A phenylalanine on a loop of the head decoration protein from Micrococcales sits amid the surface that this 94-residue helical minibinder is modelled to cover. Structures and outcomes here are all predictions, and experiments might show different effects on binding.

The target, possibly one domain of the full protein: MGIAVHKTEYQGASDPSWLGTAHGTDAAGSATLDVAKFTAATQFPLGFVRGGTPVAKITATGLYGPYTPADTTTGLGTLAGFVLWDVPVATGATREPFALYDHGKVVTARLPIAVDADGRAAVATRIQFV

The starting binder: SAHEEFRARMKAYADMPVVRKALARADPELGAEAARIMGEIVRSEPGELERLERELEELIERVERIGEKSKADWIMLSVLKMYLFRLRAVRASQ

The two are predicted to dock like this:
């Protein structure tokens, strides 16, 4: 009798299984997170914003924050794409560069944070959800 | 300068306690190599970046081939991928 010990905590941090293809990464653009828009205790408790985190562009600054469906004023309510690789958040940093995944395929069931139908519709012309 | 900001950012990542602990607890050979390459990048001049990019790519491939990754191995991989992403970005800006 064996009990499988799941590695879900750390596979979610660096596990690329939410990516629909292994080779879509060269389409990723360079962008910048506004760290102040994230809640450390829930969104980078291990010191990293996870790959697969849905992000949205803040209209006023062009920086990226967490996709926040209820937001109607800042731009955070409109999905822009996903963090491609885990983003280390250096101590005291207010901005962190990251790879924006905004074209390709996403395995919906493998996302670390679910994306609602409105979010998926916002990017449907460039991201296929499978 | 862009290169100075790049080095400062890479140093800030290397100094994170979670990263230092991960490199010490990861696969011993690959963790030591990661620490060495990251240190070279932190102290780099622009002319070294092509070589360092190539070495970093090779290291990442070796880390990806670890069959059963520990928590520390995954954290190491995440940091190395961010290093590669930023190194490519600063090279493109030169």
């Amino acid at each position: 009798m064996g009990i499988a010990v799941h590695k879900t905590e750390y596979q979610g941090a660096s596990d690329p299984s939410w990516l629909g293809t292994a080779h879509g990464t060269d389409a990723a653009g360079s962008a910048t997170l506004d760290v102040a828009k994230f809640t450390a205790a829930t969104q980078f408790p291990l010191g990293f914003v996870r790959g697969g985190t849905p992000v949205a562009k803040i209209t006023a600054t062009g920086l990226y924050g967490p996709y926040t469906p209820a937001d109607t004023t800042t731009g955070l309510g409109t999905l822009a794409g996903f963090v491609l690789w885990d983003v280390p958040v250096a101590t005291g940093a207010t901005r962190e560069p990251f790879a924006l995944y905004d074209h390709g395929k996403v395995v919906t069931a493998r996302l670390p944070i679910a994306v609602d139908a409105d979010g998926r519709a916002a990017v449907a012309t460039r991201i296929q959800f499978v | 300068s862009a290169h100075e900001e790049f080095r400062a950012r890479m140093k800030a990542y290397a100094d994170m306690p979670v990263v230092r602990k991960a490199l010490a607890r990861a696969d011993p050979e690959l963790g030591a190599e990661a620490a060495r390459i990251m240190g070279e990048i932190v102290r780099s001049e622009p002319g070294e970046l092509e070589r360092l990019e190539r070495e970093l790519e090779e290291l990442i491939e070796r880390v990806e081939r670890i069959g059963e990754k520990s928590k520390a191995d995954w954290i190491m991989l995440s940091v190395l991928k961010m290093y590669l992403f930023r190194l490519r970005a600063v090279r493109a800006s030169q």

That phenylalanine is the target's Phe48. The binder lays its fifth helix across it, from the target's helical Tyr10 and Ser14 to the strand bearing Pro97 and Phe98. The binder's first helix and following loop meet target residues around Pro88 and Glu96.

The first variant is K71E, in the fifth helix, where the binder's lysine has no steady contact with the target. The calculation is indifferent to it. The glutamate rests against the target's Tyr10, apparently to little effect, and the starting design remains the current lead.

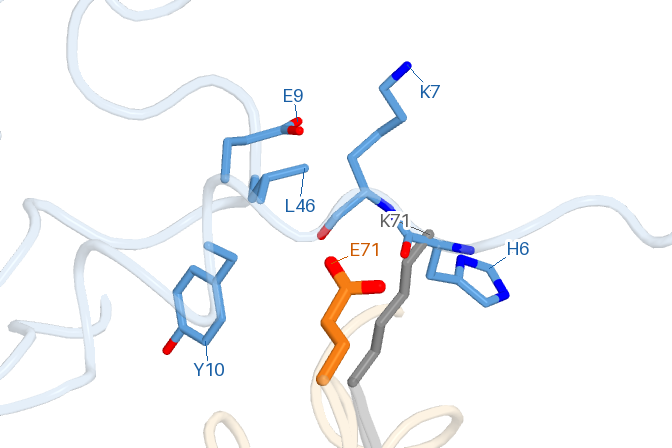
K71E near the target's His6, Glu9 and Tyr10, with the old side chain gray, the new one orange and target residues blue. Only one of the repeated predictions is pictured each time, with dashes for its possible hydrogen bonds; only those that persist from model to model count as bonds in the text.

One helical turn along, I75D replaces an isoleucine lying against the target's Tyr10 and Phe48. This is disfavored by the calculation and is not kept. No reliable pose emerges, plausibly because a carboxylate gives up water poorly between aromatic rings.

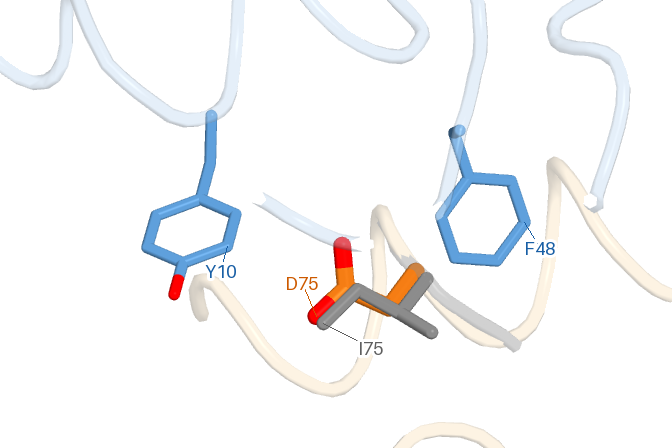
I75D, laid onto the earlier pose, with the target's Tyr10 and Phe48.

K81V, in the same helix, shortens a lysine that leans on the target's Trp85. It is computed to be unfavorable, so lysine stays. The model cannot place this variant with confidence; valine may be too short to reach the indole, and it also suits a helix less well.

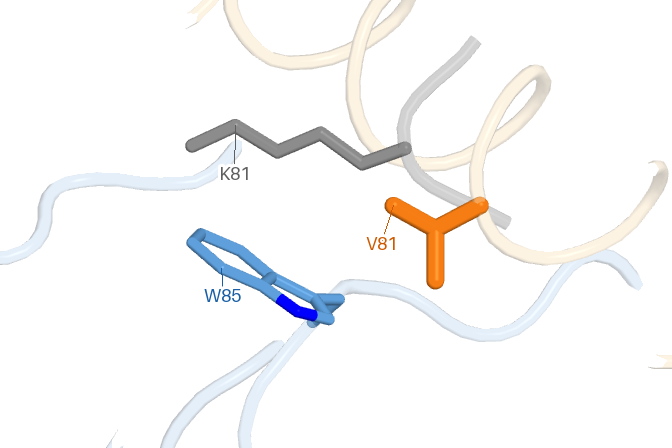
K81V beside the target's Trp85.

The binder's Trp74 spreads over the target's Tyr10, Gln11, Ser14 and Asp15. W74L is computed to be about neutral, leaving the lead unchanged. Leucine still touches Tyr10 and Ser14, with a backbone hydrogen bond to the serine, so the full indole seems dispensable.

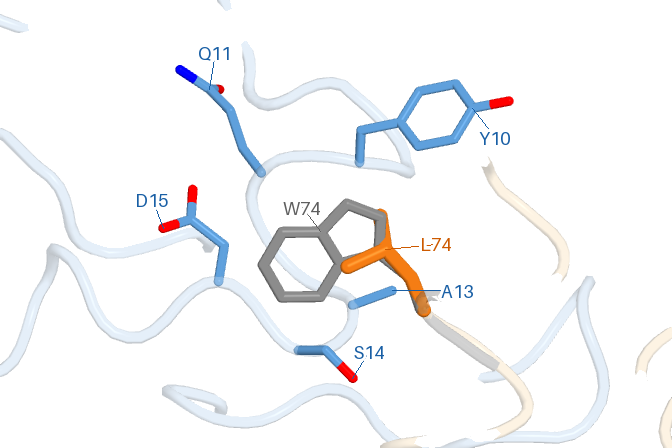
W74L with the target's Tyr10, Gln11, Ser14 and Asp15.

M82N changes a fifth-helix methionine that contacts the target's Val87 and Pro88. The calculation favors it, and it becomes the current lead. Asparagine retains only Pro88, while the binder's Trp74 loses the target's Gln11 and its Val79 loses Phe48. These losses do not explain the gain, though a shorter polar side chain may sit more easily against this loop.

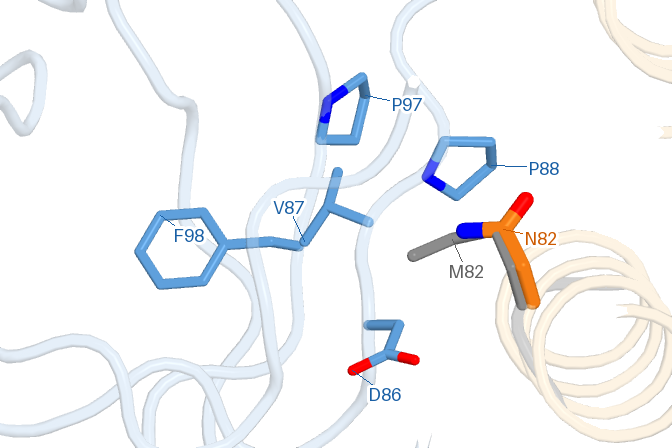
M82N with the target's Asp86, Val87 and Pro88.

On that background, S78T adds a methyl to a serine that touches the target's Phe48 and hydrogen-bonds to its Ser14 and Asp86. The mutation is disfavored by the calculation and dropped. Threonine keeps the bond to Ser14 but loses the one to Asp86. The binder's Asn82 now bonds to the Asp86 backbone, and its Val18 and Val79 meet Phe48, but this does not compensate. The methyl probably turns the hydroxyl away from its best position.

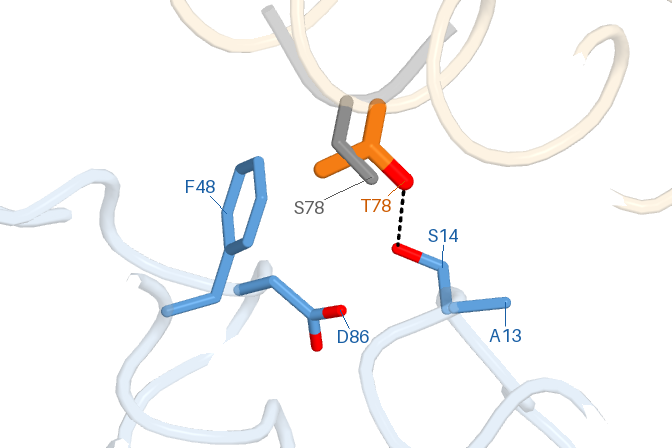
S78T among the target's Ala13, Ser14, Phe48 and Asp86.

Farther along the helix, the binder's Arg86 lies on the target's Pro97. R86Q is strongly favored by the calculation, and the current lead now carries M82N and R86Q. Glutamine stays on Pro97, joined by the binder's Arg9, which gives up its salt bridge to the target's Glu96. The binder's Val79 regains Phe48, and its Trp74 trades the target's Pro16 for Gln11. A smaller, neutral side chain may cover the proline without crowding or repelling Arg9.

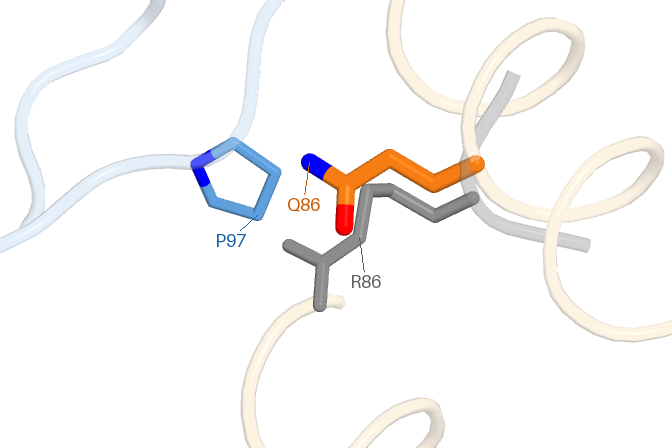
R86Q against the target's Pro97.

R25E reverses a charge in the binder's second helix, at an arginine with no lasting target contact. The calculation shows no real preference, and the lead stands. Glutamate makes no steady contact either, as expected for a position away from the interface.

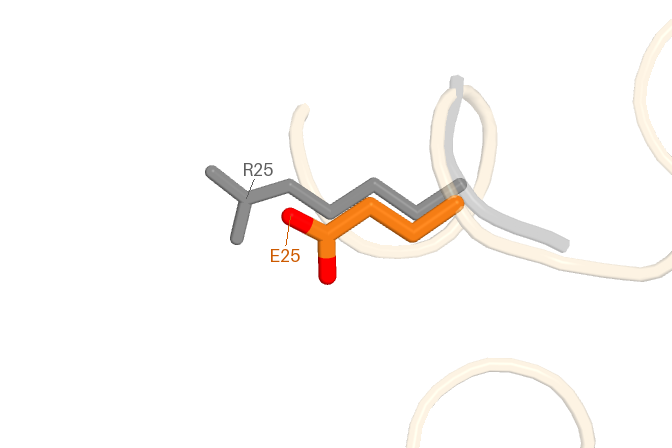
R25E, with no target residue close enough to draw.

Also in the second helix, Val18 only grazes the target's Leu46 and Phe48. V18L is computed to be strongly unfavorable and is discarded. Leucine settles against both residues, but the binder's Trp74 loses the target's Gln11. The extra bulk may prop the binder away from its best seating.

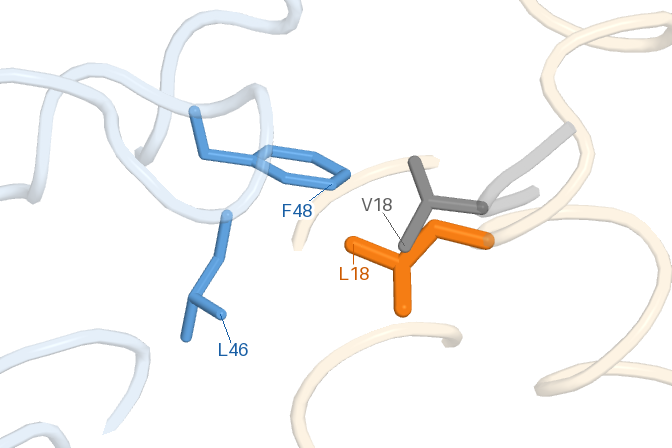
V18L with the target's Leu46 and Phe48.

I75F puts a ring in place of the isoleucine, which in the current lead contacts the target's Phe48. The calculation strongly disfavors it, and isoleucine stays. The phenylalanine reaches the target's Ala13, Phe48 and Asp86, and the pose shifts. The binder's Trp74 leaves Tyr10 and Gln11 for Pro16, its Arg25 arrives at Tyr10, and its Val79 loses Phe48. The ring seems too large to fit without displacing its neighbors.

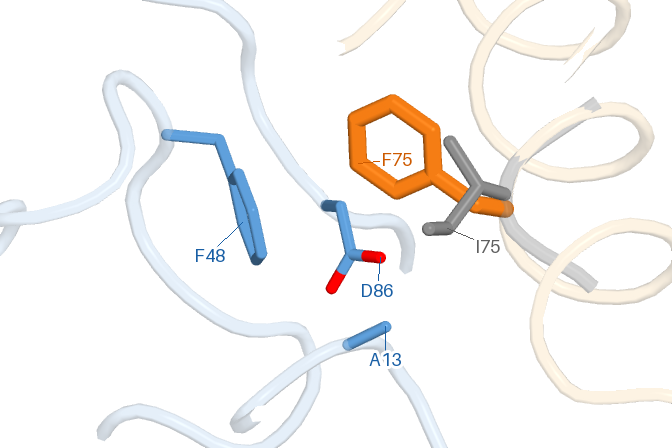
I75F with the target's Ala13, Phe48 and Asp86, the old binder laid onto the new pose.

I75V instead trims a carbon from that isoleucine on the target's Phe48. This is computed to make little difference and is not adopted. Valine touches the target's Tyr10 and Phe48. Taken with aspartate and phenylalanine, it suggests a position suited to a modest aliphatic side chain.

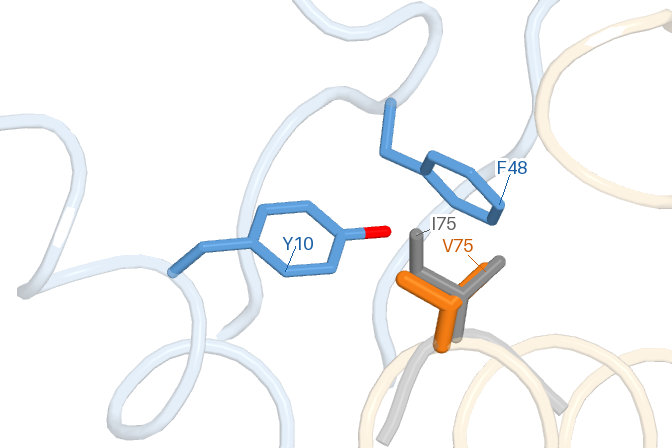
I75V with the target's Tyr10 and Phe48.

In the current lead, the binder's Phe85 covers the target's Ser30, Trp85, Pro97, Phe98 and Ala99. F85W is neither favored nor disfavored by the calculation, so phenylalanine remains. Tryptophan touches the same residues, while the binder's Gln86 loses Pro97. The patch apparently accepts either ring.

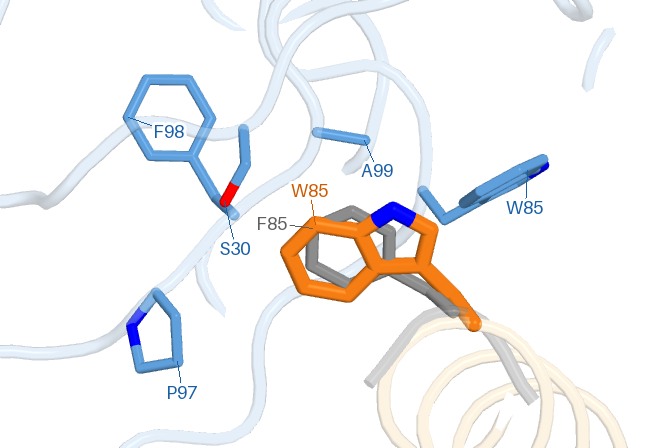
F85W against the target's Ser30, Trp85, Pro97, Phe98 and Ala99.

K71H revisits the binder's Lys71, which now rests on the target's His6 and Tyr10. The computed result is essentially unchanged, as is the lead. Histidine contacts the target's Glu9 and Tyr10, and the binder's Trp74 slips off Gln11. Contacts at this edge seem interchangeable.

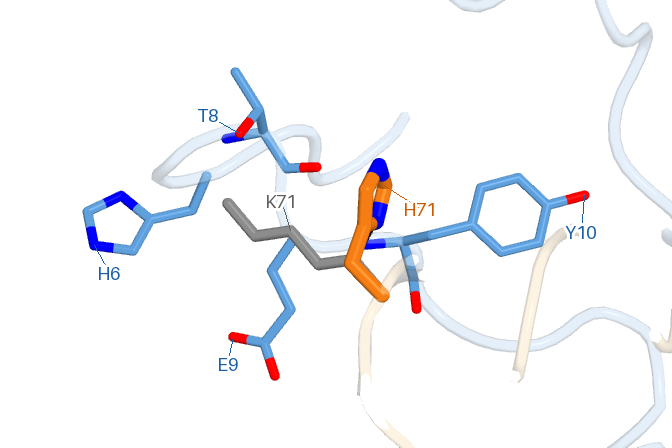
K71H near the target's His6, Glu9 and Tyr10.

Q86S shortens the binder's glutamine on the target's Pro97. It is strongly disfavored by the calculation, and glutamine is retained. Serine holds no steady contact, and the binder's Trp74 loses the target's Tyr10. Shedding arginine's charge is evidently not enough; the side chain probably also needs the length to reach the proline.

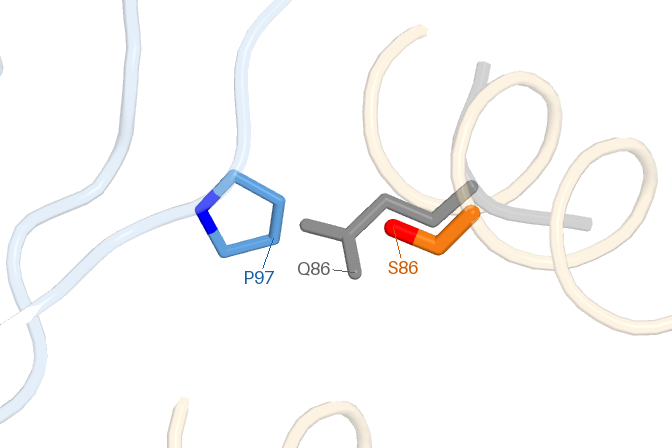
Q86S with the target's Pro97.

The binder's Val19, in the second helix, just brushes the target's Phe48. V19E is computed to be highly unfavorable and is left behind. Glutamate only skims the target's Phe48 and Pro88. The binder's Met16 loses Ala90 and its Trp74 exchanges Tyr10 and Gln11 for Pro16, although its Val18 closes on Phe48. A charge in these nonpolar surroundings likely unsettles the wider interface.

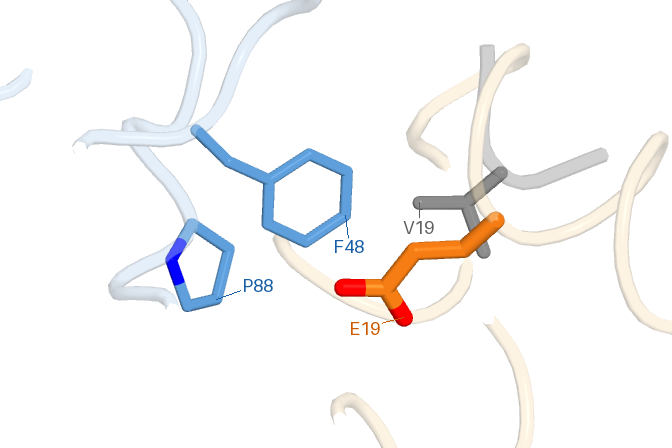
V19E near the target's Phe48 and Pro88.

K71A cuts the binder's lysine on the target's His6 and Tyr10 back to a methyl. The calculation treats this as neutral, and the lead is unchanged. Alanine still touches Tyr10, and with glutamate and histidine also tolerated, neither charge nor length appears to matter much here.

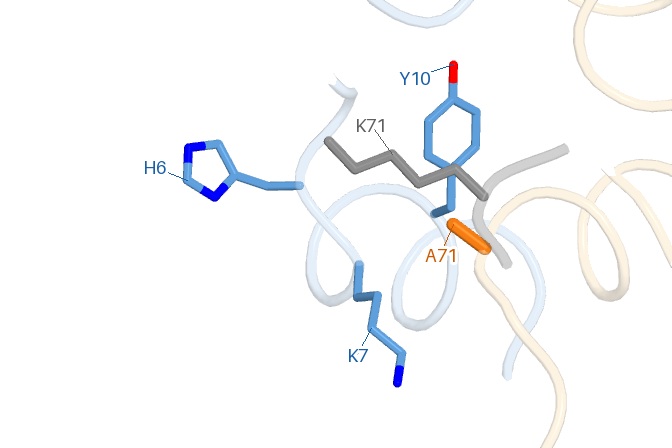
K71A with the target's His6, Lys7 and Tyr10.

The best design overall carries M82N and R86Q. It is strongly favored over the start by the calculation, and its interface is predicted with confidence.

Its sequence: SAHEEFRARMKAYADMPVVRKALARADPELGAEAARIMGEIVRSEPGELERLERELEELIERVERIGEKSKADWIMLSVLKNYLFQLRAVRASQ

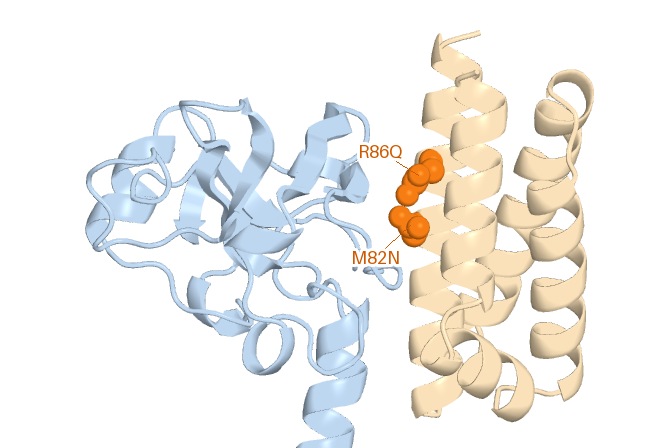
The final complex, with the target pale blue, the binder pale orange and the mutated side chains as orange spheres.

Against this target, the predictions favor a helix that fits closely around Phe48. That means a modest aliphatic residue, isoleucine or valine, at binder position 75, and serine rather than threonine at 78, where it hydrogen-bonds to the target's Asp86. Valines at binder positions 18 and 19 are preferred to a bulkier leucine at the former or a glutamate at the latter. Extra bulk and negative charge beside Phe48 are the main things to avoid, even when they bring new contacts.

Further along the binder, the predictions favor lysine over valine at 81, asparagine over methionine at 82 against the target's Pro88, and above all glutamine at 86, neutral yet long enough to reach Pro97. Either phenylalanine or tryptophan serves at binder position 85, over the strand around the target's Phe98. The binder's Tyr13, Met16 and Val79 also carry the modelled interface but were never varied, while its positions 25 and 71 appear permissive and 74 accepts leucine as well as tryptophan.